User: A histidine near the tail of a bacterial HEPN domain-containing protein sits in a loop beside a helical surface, and my antibody Fv is modelled against both.

Target: MPSSNDVEKLKILLPHWIKHNQEHAQEFRTWAERAEKSQQDFLVAAEYLDKASEALGAALHKLGSGVPLKGEHH

Starting Fv: VH: QVQLRESGPGLVKPSQTLSLTCTVSGDSVTSYGSKWNWIRQRPGRGLEWIGYIDYTGRTIYNPSLRSRIAISLETAKNQLSLRLSSVSAADTAIYYCARIEHAYANGDRVSMLGFWGQGTLVTVSS VL: DIQMTQSPSSLSASVGDRVTITCRASHNVFNYLNWYQQKPGKAPKLLIYAASTLESGVPSRFSGSGSRTDFTLTISSLQPEDFAAYYCQQSFSRHSTFGQGTRLEIK

A model of the two together, with the target as the first chain:
């Protein structure tokens, strides 16, 4: 059974995790320019961090409002 | 159903700033997770992505045009805008606005341009 | 940035023909590849997303395949309304890019 305490914890954690992921994505893009033959690996990591941040944002929105995100295909 | 409609001056002189608006109905430009794009198509050419602005006001621009682009939200009017500075004949194009859509496919969250405006022609000529 | 190259740039075909258009990415885009159809004077219309998923309302004669860098749009039996321009688009990178387009003309 879901706990309202667990959901309230997630509402606090998710914004923190999203911000942390966005900071890492930016840092990886900065370092990609200096990564020589690994440059593309850093850029791919940054893109996936952005995608993860968007998925976590969708999760946060659902927990906070219960209203579906606009722009979702069915 | 979301609808988008571009509007603008039609004719802009070289070196001036091109200014366009996209009016959105059926959705809010600040709806959580929304991203609003500009795309253009020069005569006889293909589609060129210009950039987007998301619901928080964060912008991502095409690097080839970045120094000349400004995209903003006009939330009171439910609009987004495009400003392109220092235009030349090479900026003559049909300009489209479009909303990013998301879907889950094969366990991935993917994005696509599902809703487009009708487009507006901007001609750069003296 | 990721460059998208379509082949051919144009082709002529007859109603009933099987048509294949290819799109090649300069870097791995995984399955983040979309296809659009554009008729003269109209906005582009989404046909396929995630490389192979058909958009609602799009005829089943359209199909997409491929992954990573090489992608194909197929029209199994060409209809008169299919004469249009076709564009691929990668949506993996935040700097999205389109292929240069393929013009499909009546023979």
């Amino acid at each position: 059974m879901p706990s309202s305490n667990d959901v309230e914890k997630l509402k606090i954690l998710l914004p923190h995790w999203i911000k942390h992921n966005q900071e890492h994505a930016q840092e990886f893009r900065t370092w990609a320019e200096r990564a020589e033959k690994s440059q593309q690996d850093f850029l791919v990591a940054a893109e996936y961090l952005d995608k993860a941040s968007e998925a976590l944002g969708a999760a946060l929105h659902k927990l906070g409002s219960g209203v579906p995100l606009k722009g979702e295909h069915h | 159903q979301v609808q988008l409609r571009e509007s603008g001056p039609g004719l802009v002189k070289p070196s001036q700033t091109l200014s366009l608006t996209c009016t959105v109905s059926g959705d809010s430009v600040t709806s959580y997770g929304s991203k609003w794009n500009w795309i253009r198509q020069r005569p006889g050419r293909g589609l060129e992505w210009i950039g987007y602005i998301d619901y928080t006001g964060r912008t991502i621009y095409n690097p080839s045009l970045r120094s000349r682009i400004a995209i903003s939200l006009e939330t009171a009017k439910n609009q987004l805008s495009l400003r392109l500075s220092s235009v030349s004949a090479a900026d003559t194009a049909i300009y489209y606005c479009a909303r990013i859509e998301h879907a889950y496919a094969n366990g991935d969250r993917v994005s696509m341009l599902g809703f487009w405006g009708q487009g507006t022609l901007v001609t750069v000529s003296s | 940035d990721i460059q998208m190259t379509q082949s051919p740039s144009s082709l002529s075909a007859s109603v009933g023909d099987r048509v294949t258009i290819t799109c090649r990415a300069s870097h791995n885009v995984f399955n983040y590849l979309n296809w659009y159809q554009q008729k003269p004077g109209k906005a582009p219309k989404l046909l396929i997303y995630a490389a192979s998923t058909l958009e609602s309302g799009v005829p089943s004669r359209f199909s997409g395949s491929g992954s990573r860098t090489d992608f194909t749009l197929t029209i199994s039996s060409l209809q008169p309304e299919d004469f249009a321009a076709y564009y691929c688009q990668q949506s993996f990178s935040r700097h999205s890019t389109f292929g240069q387009g393929t013009r499909l003309e009546i023979k």

Numbering is sequential along each chain. Where does the Fv sit?

Advisor: VH meets target E54 and the K70 to H73 loop, while VL mainly covers target V44, E47, Y48 and K51. All structures and binding outcomes here are computed, not measured. I mark antibody residues VH or VL.

User: Is the interaction likely to be reinforced by VH R99G + VL F92L?

Advisor: No, likely badly undermined. VL F92 lay against target V44, E47, Y48 and K51, and VH R99 grazed the loop. The mutant cannot be placed reliably, so contacts cannot explain the loss.

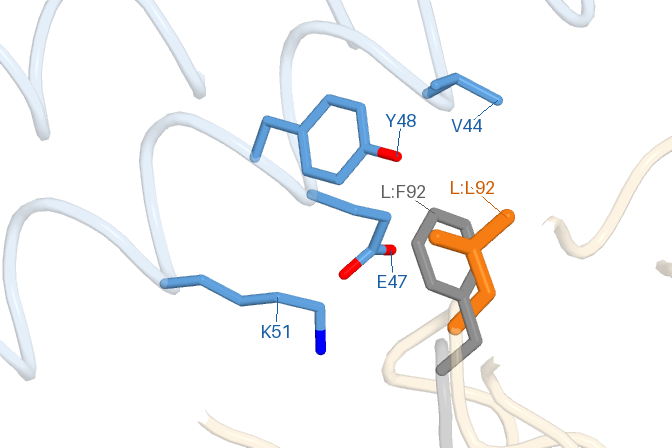
VL F92L beside target V44, E47, Y48 and K51, with the old side chain gray, the new orange and target residues blue. Each close-up shows one of several predicted models, with close polar atoms joined by dashes; the discussion ignores those that don't recur across predictions.

User: VH R109Y + VL F30Y: gain, loss, or wash?

Advisor: A predicted gain, and both swaps are kept. VH 109 trades salt bridges with target E54 and E72 for a ring against E54 and A55 and a hydrogen bond to E72. VL 30 keeps its contacts, which hints at the VH swap without isolating it.

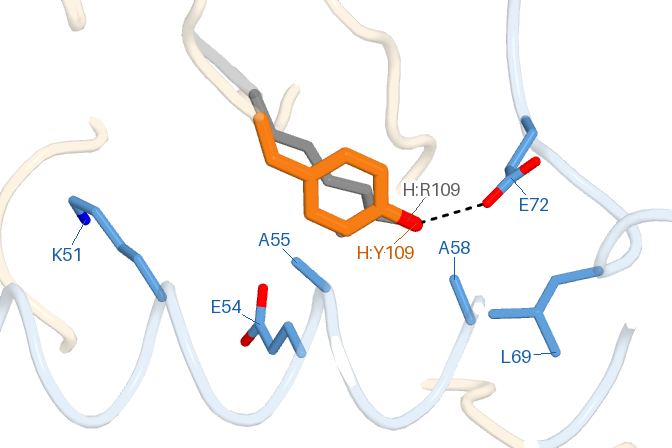
VH R109Y near target E54, A55 and E72.

User: With VH Y32V + VL F92Q, does binding drop?

Advisor: Yes, predicted binding drops steeply. VH Y32 rested on target G57, H61 and L69, and VL F92 on the patch around target Y48. With both rings gone, no dependable placement emerges.

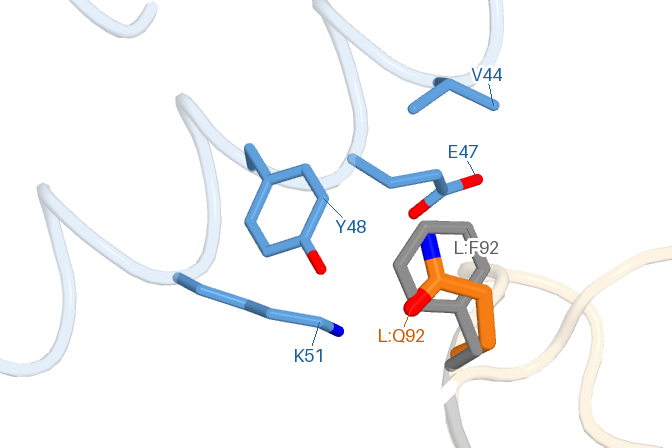
VL F92Q laid onto the earlier pose, near target V44, E47, Y48 and K51.

User: Does VH D108E + VL Y32F bind more strongly than the best design so far?

Advisor: Yes, stronger binding is predicted, and both swaps carry forward. VH 108, previously without a steady partner, hydrogen-bonds to target Y48, plausibly because glutamate reaches farther. VL 32 sheds its hydroxyl and now touches target Y48 as well as K51.

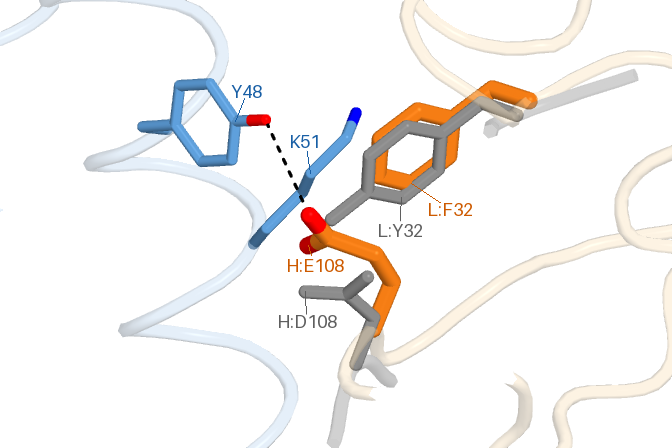
VL Y32F and VH D108E with target Y48 and K51.

User: Would you expect VH Y104W + VL Y30H to loosen the hold?

Advisor: Yes, the modelled hold loosens. VH 104 only skims target A55 with either ring. At VL 30, the smaller, more polar histidine keeps little of the contact with target Y48, and the Fv shifts.

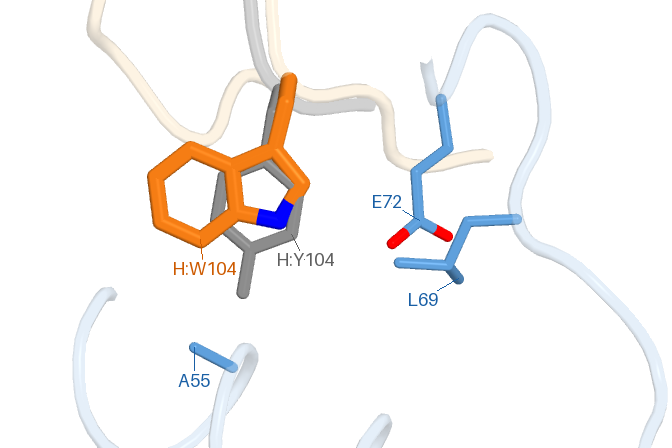
VH Y104W near target A55, L69 and E72, with the old binder laid onto the new pose.

User: Is VH Y32Q + VH Y104I likely to reinforce the interaction?

Advisor: No, it likely undermines it. The Fv moves, and VH 32 exchanges target G57 for L60 while keeping H61. VH 104 loses its faint touch on target A55. Flexible glutamine may cover this helix less well than a flat ring.

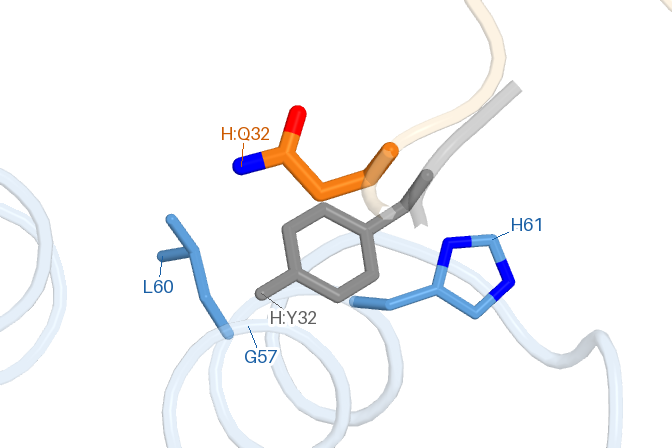
VH Y32Q near target G57, L60 and H61, with the old binder laid onto the new pose.

User: Quick check on VH Y109S + VL R94K: gain, loss, or wash?

Advisor: A large predicted loss. Serine at VH 109 hardly reaches target E54 and A55, and the pose changes. VL 94 keeps its backbone bond to target E47 and stays beside the like-charged R29, so the missing ring is the likelier cause.

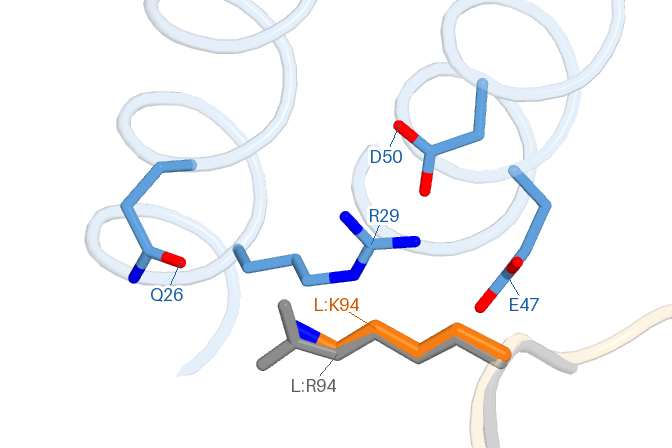
VL R94K near target R29 and E47, with the old binder laid onto the new pose.

User: Judge VH H102Y + VL Y30F: does binding drop?

Advisor: No, predicted binding climbs, making this the best design so far. VH 102 now leans on target E54 instead of hydrogen-bonding to it, and recovers the starting design's backbone bonds with target G71 and H73. VL 30, phenylalanine again, regains target V44, and VH R99 bonds to the backbone of target K70.

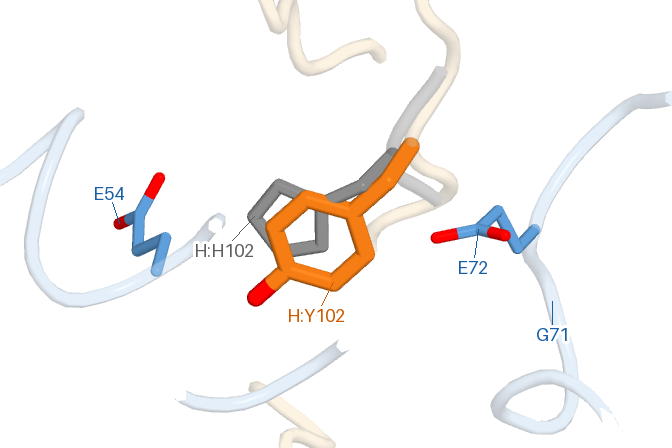
VH H102Y near target E54, G71 and E72, with the old binder laid onto the new pose.

User: Does VH Y109L + VL F32Y bring stronger binding?

Advisor: No, computed binding weakens greatly. VH L109 still meets target E54 and A55 but cannot hydrogen-bond to E72. VL 32 loses target Y48, and the Fv repositions.

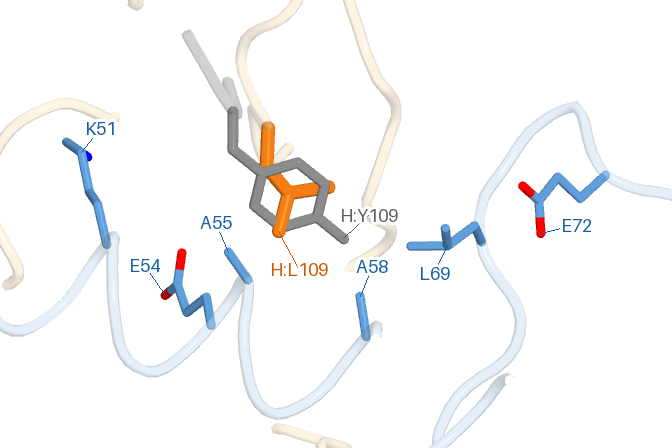
VH Y109L beside target E54, A55 and E72.

User: Would VH S31A + VH Y102S loosen the hold?

Advisor: Yes, it is expected to loosen. VH 31 loses only a glancing contact with target K70. VH S102 just brushes target E54 and lacks the backbone bonds to G71 and H73, suggesting that a ring helps position this backbone.

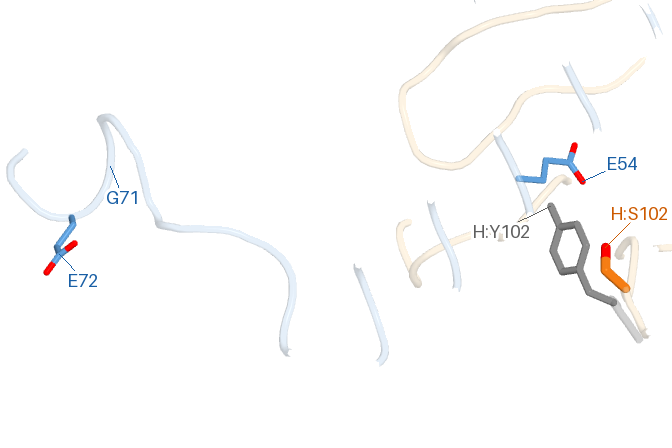
VH Y102S with target E54, G71 and E72.

User: Is the interaction likely to be reinforced by VH Y109F + VL Y49H?

Advisor: No, likely undermined. Without its hydroxyl, VH 109 loses the bond to target E72, though it adds A58 and L69 in a shifted pose. Framework position VL 49 lets go of target H73. Either loss could matter.

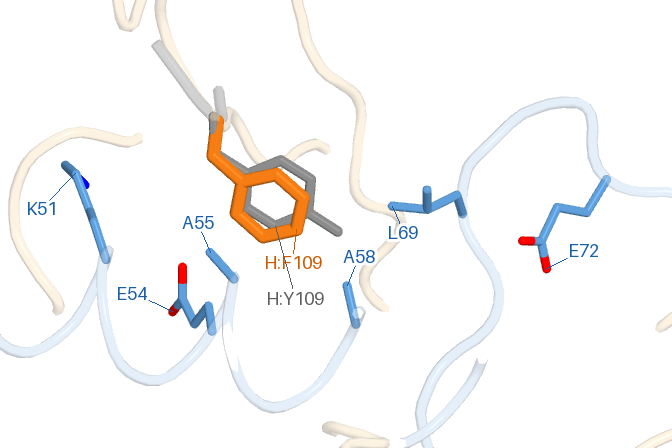
VH Y109F among target E54, A55, A58, L69 and E72.

User: Gain, loss, or wash for VH E108Q + VL S93T?

Advisor: A large computed loss. Neutral glutamine at VH 108 drops the hydrogen bond to target Y48. Threonine at VL 93 touches target E47 but no longer bonds to it, perhaps because branching misdirects its hydroxyl.

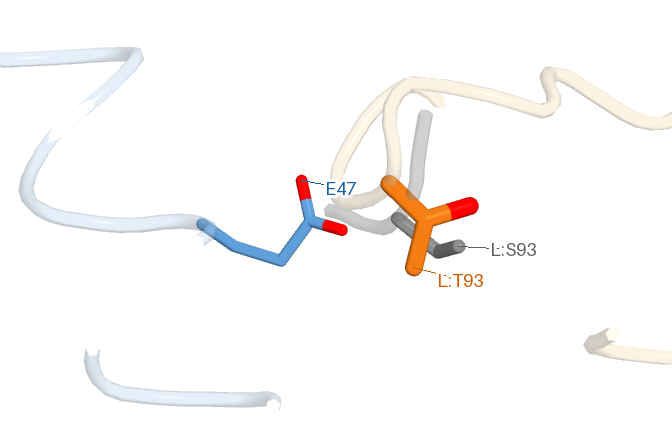
VL S93T beside target E47.

User: Does binding drop with VL E55S + VL S93I?

Advisor: Yes, predicted binding falls sharply. VL 55 loses its hydrogen bond to target H73, probably because serine is too short, and VL Y49 also leaves that histidine. VL I93 touches target E47 but has no hydroxyl to bond with.

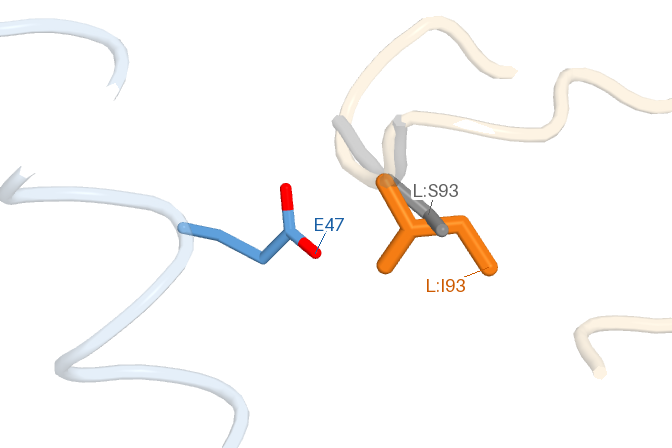
VL S93I beside target E47.

User: Does VH E108Q + VL F32L bind more strongly than the best design so far?

Advisor: No, predicted binding is far weaker. VH E108 bonded to target Y48, while VL F32 lay against target Y48 and K51. The mutant's placement is too uncertain to show what replaces those contacts.

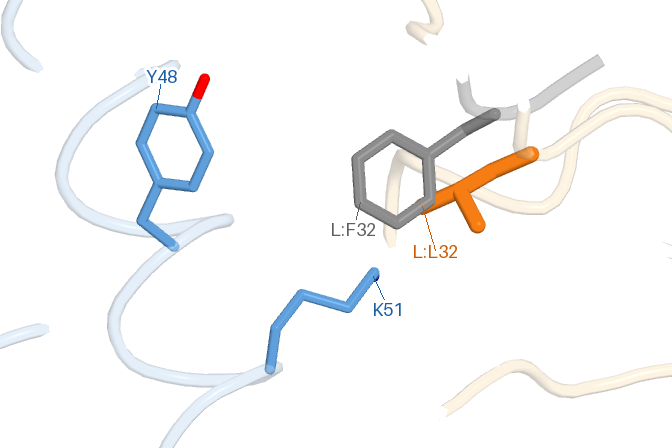
VL F32L with target Y48 and K51.

User: Would you expect VH Y32N + VL E55S to loosen the hold?

Advisor: Yes, the modelled hold loosens greatly. VH 32 gives up target G57 and L69 for L60, keeping H61. VL 55 loses target H73, and VH Y102 loses its backbone bonds, suggesting that the target's loop slips away.

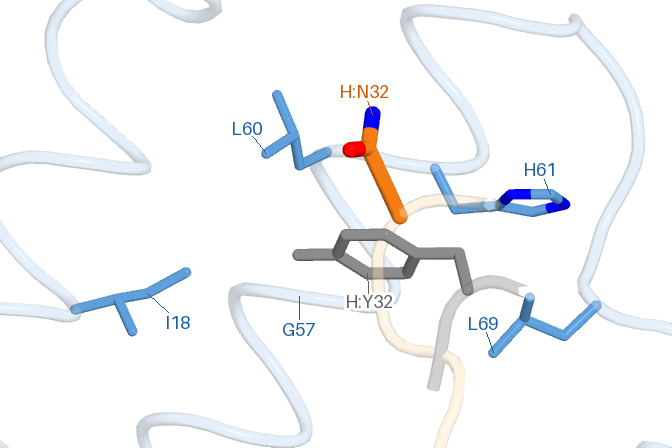
VH Y32N near target G57, L60, H61 and L69.

User: Is VH R99Q + VL F30L likely to reinforce the interaction?

Advisor: No, it likely undermines it severely. The shorter VH Q99 loses the bond to the backbone of target K70. VL L30 keeps target Y48 but not V44, and both VH E108 and VL F32 lose their contacts with target Y48.

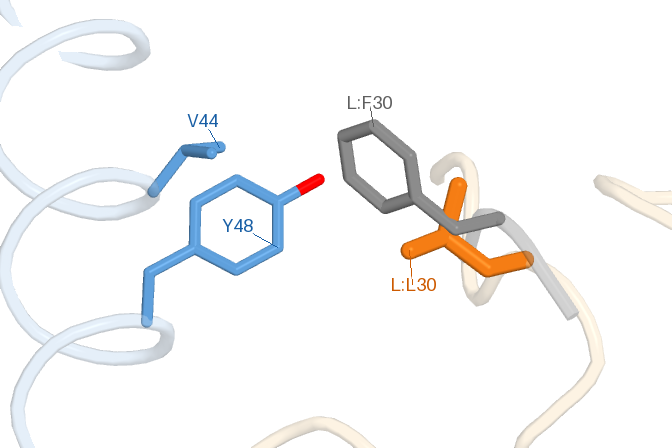
VL F30L with target V44 and Y48.

User: Which design comes out best overall?

Advisor: The one carrying VH H102Y + VH D108E + VH R109Y + VL Y32F, with VL 30 back at its original phenylalanine. It is predicted to bind far better than the start, with moderate confidence in the interface.

Final Fv: VH: QVQLRESGPGLVKPSQTLSLTCTVSGDSVTSYGSKWNWIRQRPGRGLEWIGYIDYTGRTIYNPSLRSRIAISLETAKNQLSLRLSSVSAADTAIYYCARIEYAYANGEYVSMLGFWGQGTLVTVSS VL: DIQMTQSPSSLSASVGDRVTITCRASHNVFNFLNWYQQKPGKAPKLLIYAASTLESGVPSRFSGSGSRTDFTLTISSLQPEDFAAYYCQQSFSRHSTFGQGTRLEIK

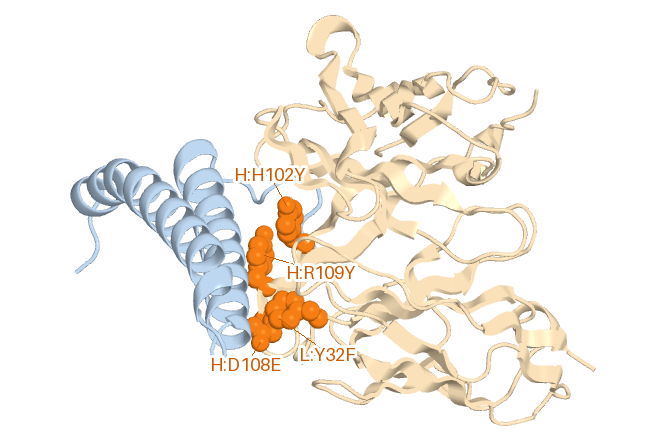
The final complex, target pale blue and binder pale orange, with side chains that differ from the start as orange spheres.

User: What does this target want from a binder?

Advisor: The swaps come in pairs, so individual preferences are inferred. Over target V44, Y48 and K51, the predictions favor phenylalanines at VL 30, 32 and 92, flanked by hydrogen bonds from VH E108 to target Y48 and from VL S93 to target E47.

Around target E54, which forms a salt bridge with VH K35, they favor tyrosines at VH 102 and 109 that touch the helix while bonding to the loop. They also favor VH Y32 over target G57 and H61, a long arginine at VH 99 for the backbone of target K70, and VL Y49 and VL E55 around target H73.

They disfavor replacing these rings with small or aliphatic side chains, and giving up the hydrogen bonds to target E47, Y48 or H73, even through conservative-looking swaps.